# Fitting an antibody Fv to a DUF1482 protein

This site on a DUF1482 family protein from Enterobacteriaceae posed a mixed chemical problem: aromatic and aliphatic side chains lay beside arginines and loops with exposed backbone. A binder had to cover nonpolar surface while accommodating polar groups that would otherwise face water.

Target: MSDANSVLIGFVLLFSPCGKDACEWAPVTERVYATKQKCQQMADELRSRRPGYEFSCGEAWRRKED

Starting Fv: VH: EVQLVESGGGVVQPGGSLRLSCAASGFTLSSHNMHWVRQAPGKGLEWVSVIYPKSDKTYYADSVKGRFSISRDDSKNSLYLQMNSLRTEDTALYYCAKESATVDYERDDVHVYLDVWGQGTTVTVSS VL: QSVLTQPPSASGTPGQRVTISCSGSSSNIGDDSVNWYQQLPGTAPKLLIYSDNKRPSGVPDRFSGSKSGTSASLAISGLQSEDEADYYCAAIDSNNRAVFGGGTKLTVL

In silico complex, binder last:
């Protein structure tokens, strides 16, 4: 849940370089996808080309101005 | 330290079988794509096979498909290559290798490479 | 035949710059990254360059990689006698198969 001082601006494609080992998720791209659907489509494409790695879509939030 | 140690090589006659082993230490083998690569005497590197984590999906070079079988045993942190119907052209030094990955921000992509190799085990197929 | 084409040999004198070429296709080098492996005499291959132009820790910066279209190049500046080795370019093709060049034997004169 976002707080009142933040607005969702989109979705970031994330990558785990060592599967389910204790690796931090890292962005694959600087791009922020407008919808979860578009981000998930890209994640699915990468998963099919890179079997054995994990991909997901994280929410991107921006702080509201006063 | 990340290490790979191959074993199980030897001398066999054409039509024979061997099972190669690759013991991993310093990482969880079942979390990574793992490869076999071979090198015939005086020749270059030839990719043989890959196994993917979790799904156990496997791929083979056309030259070995139907004769070789890649597998792993998670409890022993080990990779295997079962080689059947061996031919003289299978004579080579066999390496196991670990795949790793890095991001490419410019292309919204992930690039892969073989970062750790074992020392290899020798297979000789001769009459 | 190797899917990736390298010259079978290269040579240079100490201190010189040598380049080793690698030609592929749109389905490997064109759509994916190029890696380079060094194999010193009697040893296993070692990762030298990954993701077209990146060096692992411990690889000197006199080794550099580049890629243009379906071709790649490994450059070695300040050539030293210990650089005498076999060099392989490699890629993953669109069918998730690793492919290697035929290798280039570098001789330091």
């Amino acid at each position: 849940m976002s707080d009142a001082n933040s607005v969702l601006i989109g979705f970031v494609l994330l990558f785990s370089p060592c599967g389910k080992d204790a690796c931090e998720w890292a962005p694959v791209t600087e791009r922020v996808y407008a919808t979860k659907q578009k981000c998930q489509q890209m994640a699915d494409e990468l998963r099919s080309r890179r079997p054995g790695y994990e991909f997901s879509c994280g929410e991107a939030w921006r702080r509201k101005e006063d | 330290e990340v290490q790979l140690v191959e074993s199980g090589g030897g001398v066999v006659q054409p039509g024979g079988s061997l099972r190669l082993s690759c013991a991993a230490s310093g990482f969880t083998l079942s979390s990574h794509n793992m490869h076999w690569v071979r090198q015939a005497p005086g020749k270059g590197l030839e990719w043989v096979s890959v196994i993917y984590p979790k799904s156990d999906k496997t791929y083979y070079a056309d030259s070995v498909k139907g004769r070789f079988s890649i597998s792993r045993d998670d409890s022993k942190n080990s990779l295997y290559l079962q080689m059947n119907s061996l031919r003289t052209e299978d004579t080579a030094l066999y390496y196991c290798a670990k795949e790793s990955a890095t991001v490419d921000y410019e292309r919204d992509d992930v690039h892969v490479y073989l970062d750790v190799w074992g020392q290899g085990t020798t297979v000789t197929v001769s009459s | 035949q190797s899917v990736l084409t390298q010259p079978p040999s290269a040579s240079g004198t100490p201190g010189q710059r040598v380049t080793i070429s690698c030609s592929g296709s749109s389905s490997n080098i064109g759509d994916d990254s190029v890696n380079w492996y060094q194999q010193l005499p009697g040893t296993a291959p070692k990762l030298l360059i990954y993701s077209d132009n990146k060096r692992p820790s411990g690889v000197p910066d006199r080794f550099s990689g580049s890629k243009s279209g379906t071709s790649a190049s490994l450059a070695i500046s300040g050539l030293q006698s210990e650089d005498e080795a076999d060099y392989y370019c490699a890629a993953i093709d669109s069918n998730n198969r690793a492919v290697f060049g035929g290798g280039t034997k570098l001789t330091v004169l």

Every structure, gain, loss and neutral effect described here was estimated by computation, not measured. Binder residues are marked VH or VL, and numbering is sequential along each chain. Each mutant was made from and compared with the reference, the best design at that point.

## 1. VL Asp32

VL aspartate 32 to tryptophan, in CDR-L1, left predicted binding about the same and was not kept. A salt bridge to target Arg50 gave way to packing against Arg49 and Arg50. VH Asp109 and Val110 also lost polar links to that arginine, so new contacts may have merely offset the losses.

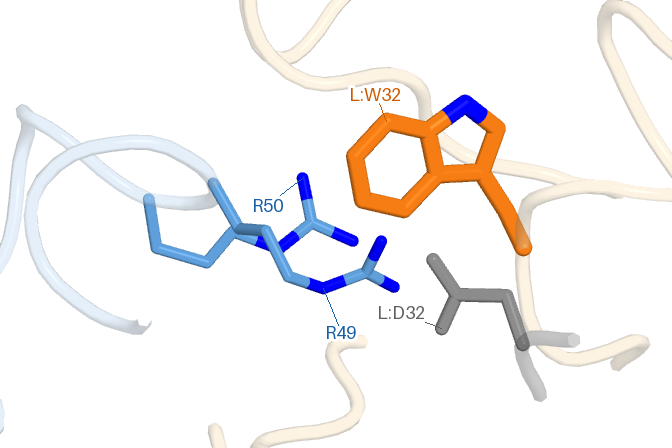
VL aspartate 32 (gray) to tryptophan (orange), with target Arg49 and Arg50 in blue. Throughout, dashed lines are the polar contacts of just the one model drawn; the discussion ignores those that don't recur across predictions.

## 2. VH Tyr52 and Val110

VH tyrosine 52 to isoleucine with VH valine 110 to aspartate was strongly disfavored by the calculation. The tyrosine had rested on target Pro51, and the CDR-H3 valine against Phe15, Val28 and Phe55. No reliable complex emerged for inspection, but burying a carboxylate among those nonpolar residues would probably be costly.

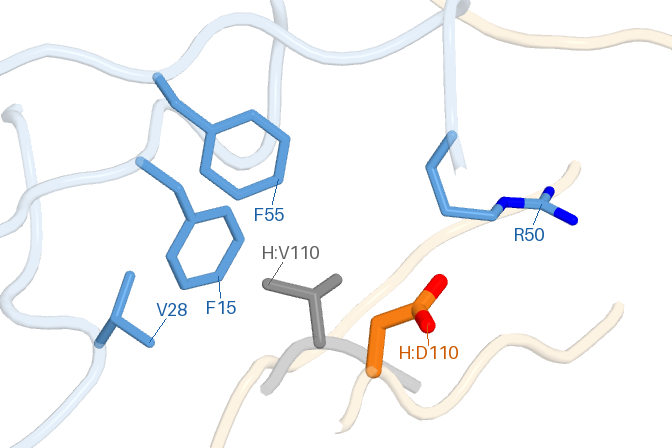
VH valine 110 to aspartate, with target Phe15, Val28, Arg50 and Phe55.

## 3. VH Tyr52 and VL Asp32

Combining VH tyrosine 52 to tryptophan with VL aspartate 32 to leucine was expected to hurt. The larger CDR-H2 ring reached target Gly52 as well as Pro51, but leucine only grazed Arg50. Losing that salt bridge without compensating packing was one possible cause.

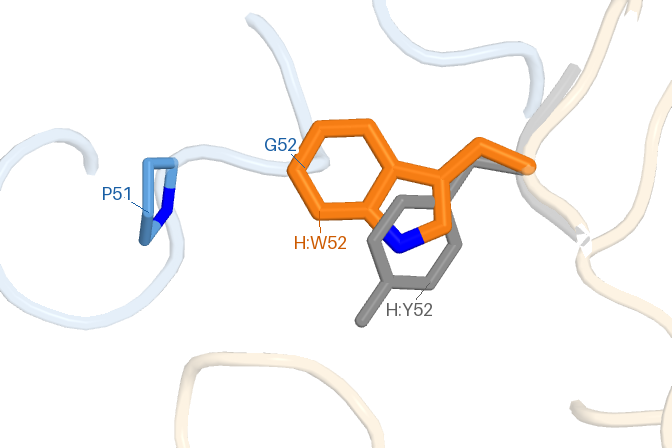
VH tyrosine 52 to tryptophan near target Pro51 and Gly52, with the old binder superimposed on the new pose.

## 4. VH Ser31 and Ser100

VH serine 31 to tryptophan plus VH serine 100 to arginine was computed to be neutral and was set aside. In CDR-H1, tryptophan covered target Cys18 and Ala22, where serine had brushed Cys18 and Gly19. The arginine, like its predecessor, hardly reached target Tyr53.

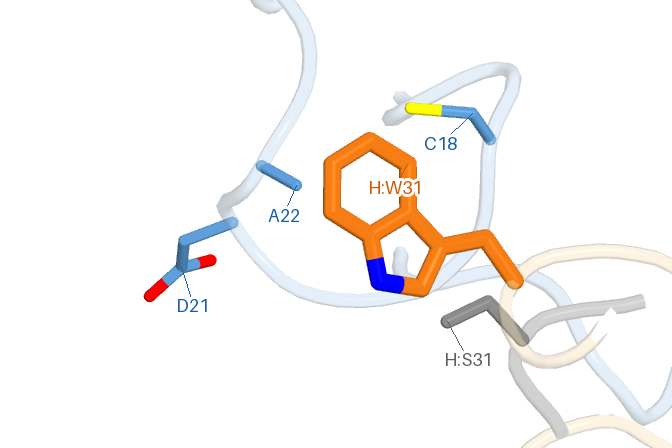
VH serine 31 to tryptophan beside target Cys18, Asp21 and Ala22.

## 5. VH Ala101 and Tyr105

The calculation was indifferent to VH alanine 101 to threonine with VH tyrosine 105 to arginine, so the reference stood. Threonine retained target Tyr53 but lost Phe15, while arginine retained Thr29 but lost Val28. Those lost contacts appeared dispensable here.

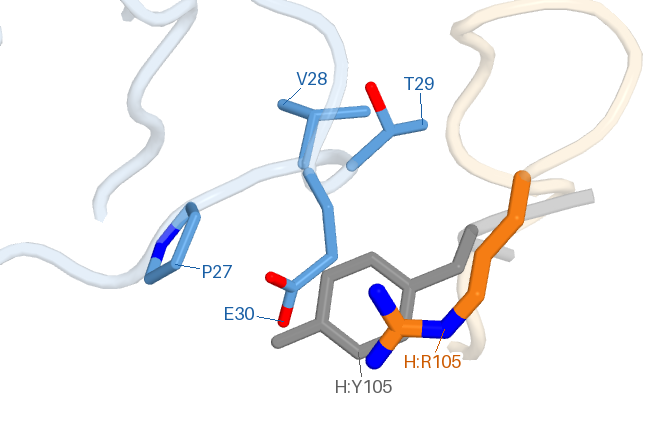
VH tyrosine 105 to arginine along target Pro27 through Glu30.

## 6. VH Leu29 and VL Asn96

The mutant carrying VH leucine 29 to phenylalanine and VL asparagine 96 to aspartate was predicted to bind worse. Neither residue at VH 29 steadily touched the target, and the CDR-L3 mutation removed only faint contacts with target Arg49 and Pro51. VH Asp109 lost its salt bridge to target Arg50, suggesting an indirect effect.

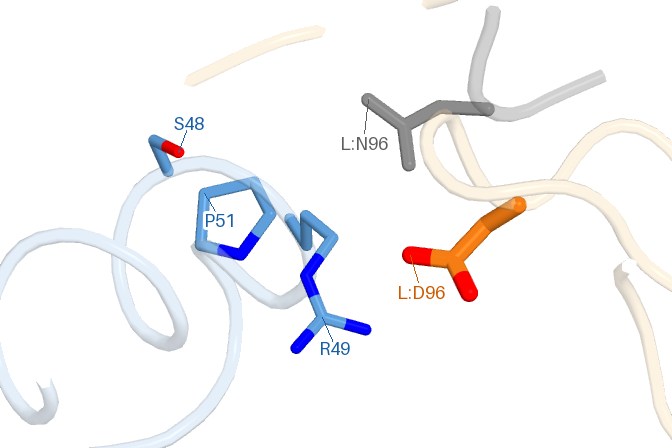
VL asparagine 96 to aspartate near target Ser48, Arg49 and Pro51.

## 7. VH Asn33 and Asp109

VH asparagine 33 to tyrosine with VH aspartate 109 to serine was disfavored by the calculation. Tyrosine shifted a hydrogen bond from the backbone of target Pro51 to Gly52 and lay against Gly52 and Tyr53. Serine surrendered the salt bridges to target Arg49 and Arg50, while VH Val110 slipped off target Phe15 and Val28. Either loss could have mattered.

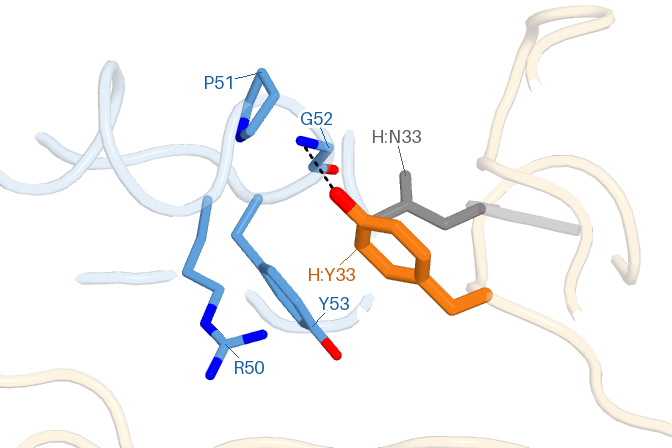
VH asparagine 33 to tyrosine beside target Arg50 through Tyr53.

## 8. VH Tyr52 and VL Asn96

Pairing VH tyrosine 52 to isoleucine with VL asparagine 96 to aspartate made little predicted difference, and neither was retained. Packing at VH 52 moved from target Pro51 to Gly52, and the VL aspartate again found no steady partner. This tolerance pointed toward VH Asp110 as the liability in mutant 2 and, less firmly, VH Phe29 in mutant 6.

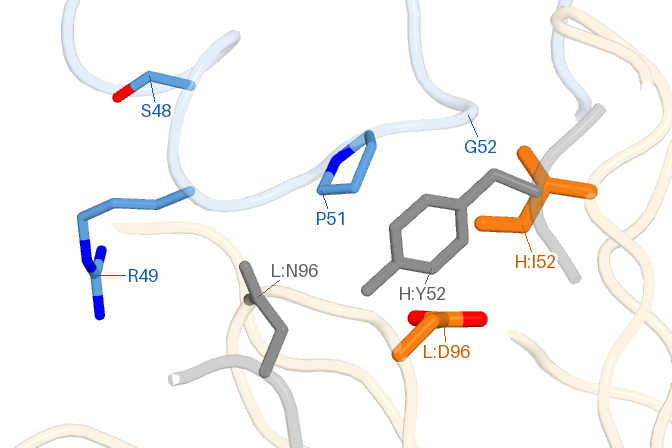
VH tyrosine 52 to isoleucine and VL asparagine 96 to aspartate, with target Arg49, Pro51 and Gly52.

## 9. VH Ser100 and Ala101

VH serine 100 to glycine and VH alanine 101 to glutamate were together expected neither to help nor to hurt, leaving the reference unchanged. Glycine still skimmed target Tyr53, and glutamate preserved alanine's contacts with Phe15 and Tyr53. Its methylenes may have supplied the packing while its charge stayed solvated.

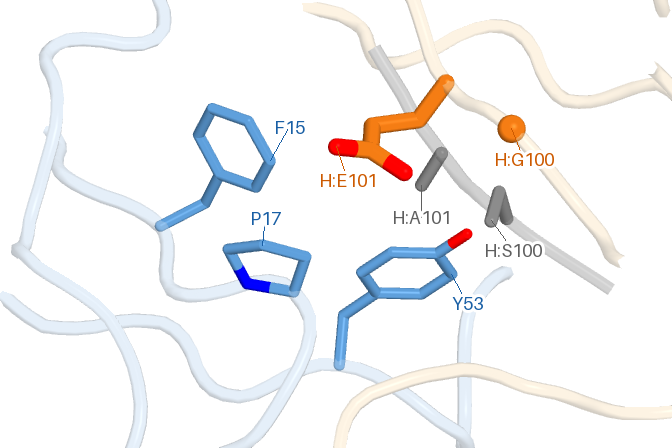
VH serine 100 to glycine and alanine 101 to glutamate near target Phe15, Pro17 and Tyr53.

## 10. VH Lys54 and Tyr105

VH lysine 54 to valine with VH tyrosine 105 to proline was favored by the calculation and became the reference. Valine gave up lysine's contact with target Lys20 and its salt bridge to Glu54. Proline lost target Val28 but stayed against Thr29, now with a backbone hydrogen bond. It may have steadied CDR-H3, and an exposed salt bridge is often worth little, but the mutations were not tested separately.

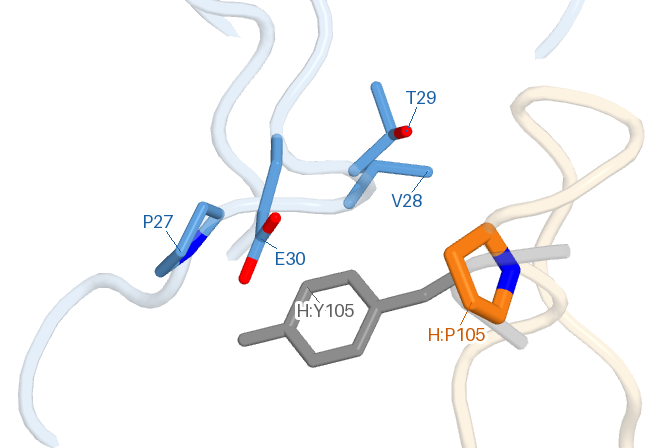
VH tyrosine 105 to proline along target Pro27 through Glu30.

## 11. VH Val110

Predicted binding held steady with VH valine 110 to leucine, which was not adopted. Leucine exchanged target Val28 for Tyr53 while keeping Phe15, Phe55 and the backbone hydrogen bond to Arg50. The patch apparently accepted a larger aliphatic group without rewarding it.

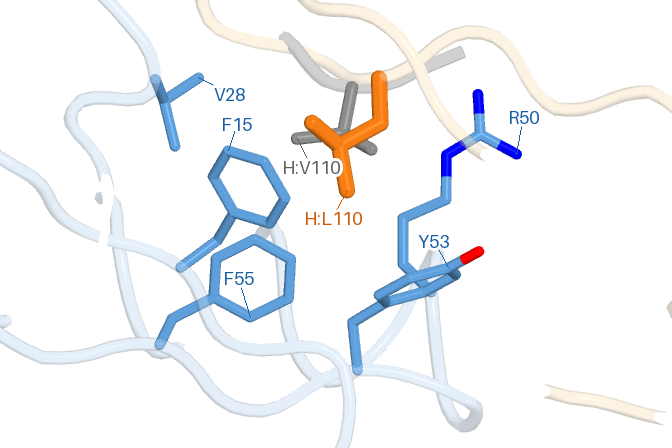
VH valine 110 to leucine among target Phe15, Val28, Arg50, Tyr53 and Phe55.

## 12. VH Asn33 and Val103

With VH asparagine 33 to tyrosine and VH valine 103 to glutamine, the Fv was predicted to bind worse. Tyrosine engaged target Gly52 and Tyr53, which asparagine only brushed in this reference. Glutamine held target Val28 but lost Phe15, and VL Asp32 lost its salt bridge. A polar amide may have suited the patch poorly, although the tyrosine had now appeared in two disfavored mutants.

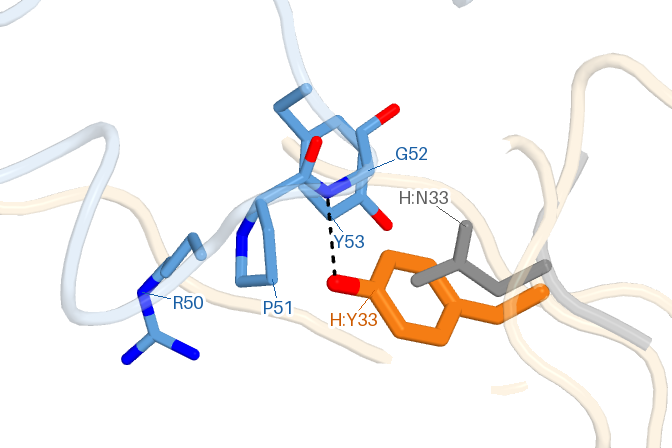
VH asparagine 33 to tyrosine with target Arg50 through Tyr53.

## 13. VH Pro53

VH proline 53 to leucine came out level in the calculation and was dropped. Leucine added target Cys18 and Gly19 to the existing Gly52 contact, suggesting that extra coverage of these loops was not enough.

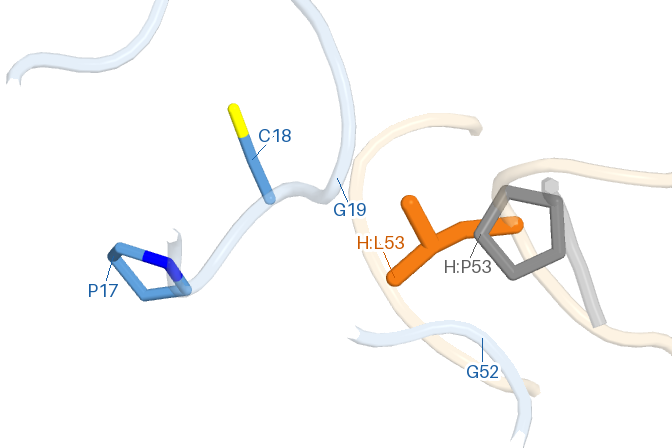
VH proline 53 to leucine near target Cys18, Gly19 and Gly52.

## 14. VH Val103 and Asp104

VH valine 103 to phenylalanine plus VH aspartate 104 to methionine was expected to hurt severely. The ring met target Val28 and Thr29 instead of Phe15 and Val28, and methionine lost aspartate's marginal Val28 contact. VH Pro105 and Val110 also lost some packing. Excess bulk may have displaced CDR-H3, or the aspartate may have supported its shape.

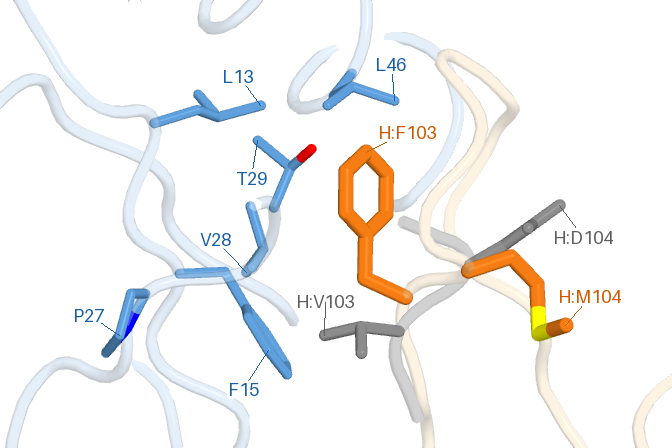
VH valine 103 to phenylalanine and aspartate 104 to methionine, with target Phe15, Val28 and Thr29.

## 15. VH Val103 and Asp108

VH valine 103 to proline with VH aspartate 108 to valine was predicted to bind better, and both entered the reference. Proline preserved the contacts with target Phe15 and Val28. The new valine abandoned hydrogen bonds to target Thr29 and Tyr33 and a salt bridge to Arg31, resting against Thr29 and Met42. A stiffer loop, easier desolvation or both could explain the gain.

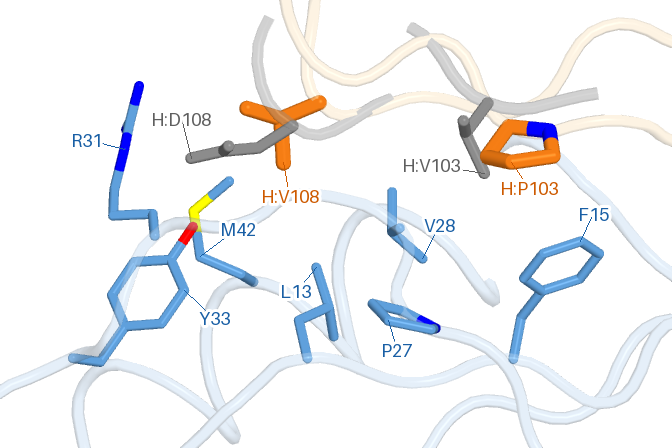
VH valine 103 to proline and aspartate 108 to valine, with target Phe15, Val28, Arg31, Tyr33 and Met42.

## 16. VH Pro53

The calculation favored VH proline 53 to threonine, which was carried forward. Packing moved from target Gly52 to Gly19, whose backbone gained a hydrogen bond with that of VH Ser31. VH Asn33 switched its hydrogen bond from target Pro51 to Gly52, which VH Val54 now also contacted. Since leucine had been neutral, threonine's compact shape or polarity probably mattered beyond the removal of proline.

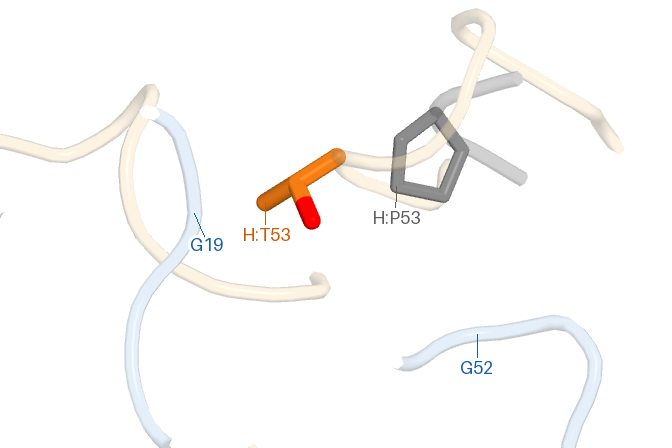
VH proline 53 to threonine with target Gly19 and Gly52.

## The resulting design

Mutant 16 was the overall best, with a confidently modelled interface and far better predicted binding than the start. It carried VH Thr53, Val54, Pro103, Pro105 and Val108, with VL unchanged.

Final Fv: VH: EVQLVESGGGVVQPGGSLRLSCAASGFTLSSHNMHWVRQAPGKGLEWVSVIYTVSDKTYYADSVKGRFSISRDDSKNSLYLQMNSLRTEDTALYYCAKESATPDPERVDVHVYLDVWGQGTTVTVSS VL: QSVLTQPPSASGTPGQRVTISCSGSSSNIGDDSVNWYQQLPGTAPKLLIYSDNKRPSGVPDRFSGSKSGTSASLAISGLQSEDEADYYCAAIDSNNRAVFGGGTKLTVL

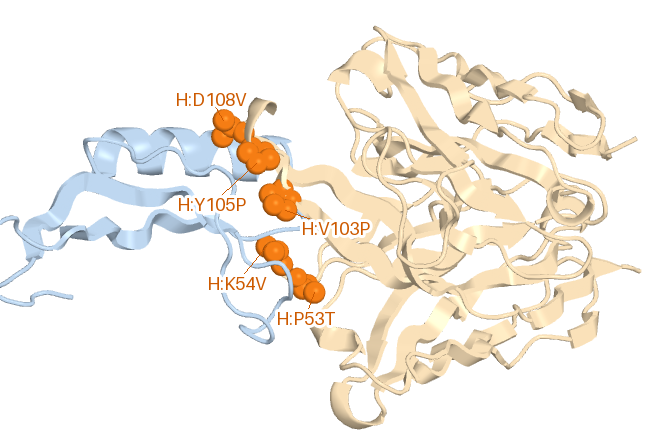
The final complex, with the target pale blue, the binder pale orange and side chains differing from the start as orange spheres.

## What this target wanted

The predictions favored compact nonpolar CDR-H3 residues: VH Pro103 against target Phe15 and Val28, VH Pro105 at target Thr29, VH Val108 at target Met42, and valine or leucine at VH 110 against target Phe15 and Phe55. The prolines and VH Val108 arrived in paired mutations, so their individual shares remained uncertain.

Around that core, favored designs kept acidic VH Asp109 and VL Asp32 by the target's Arg49 and Arg50 pair, and VH Glu99 hydrogen bonded to target Tyr53. Small polar residues at VH 33 and 53 suited the target's glycine-containing loops.

The calculations argued against mutants with aspartate at VH 110, glutamine or phenylalanine at VH 103, tyrosine at VH 33 or phenylalanine at VH 29, although none was tested alone. Larger side chains that simply touched more surface brought no predicted gain.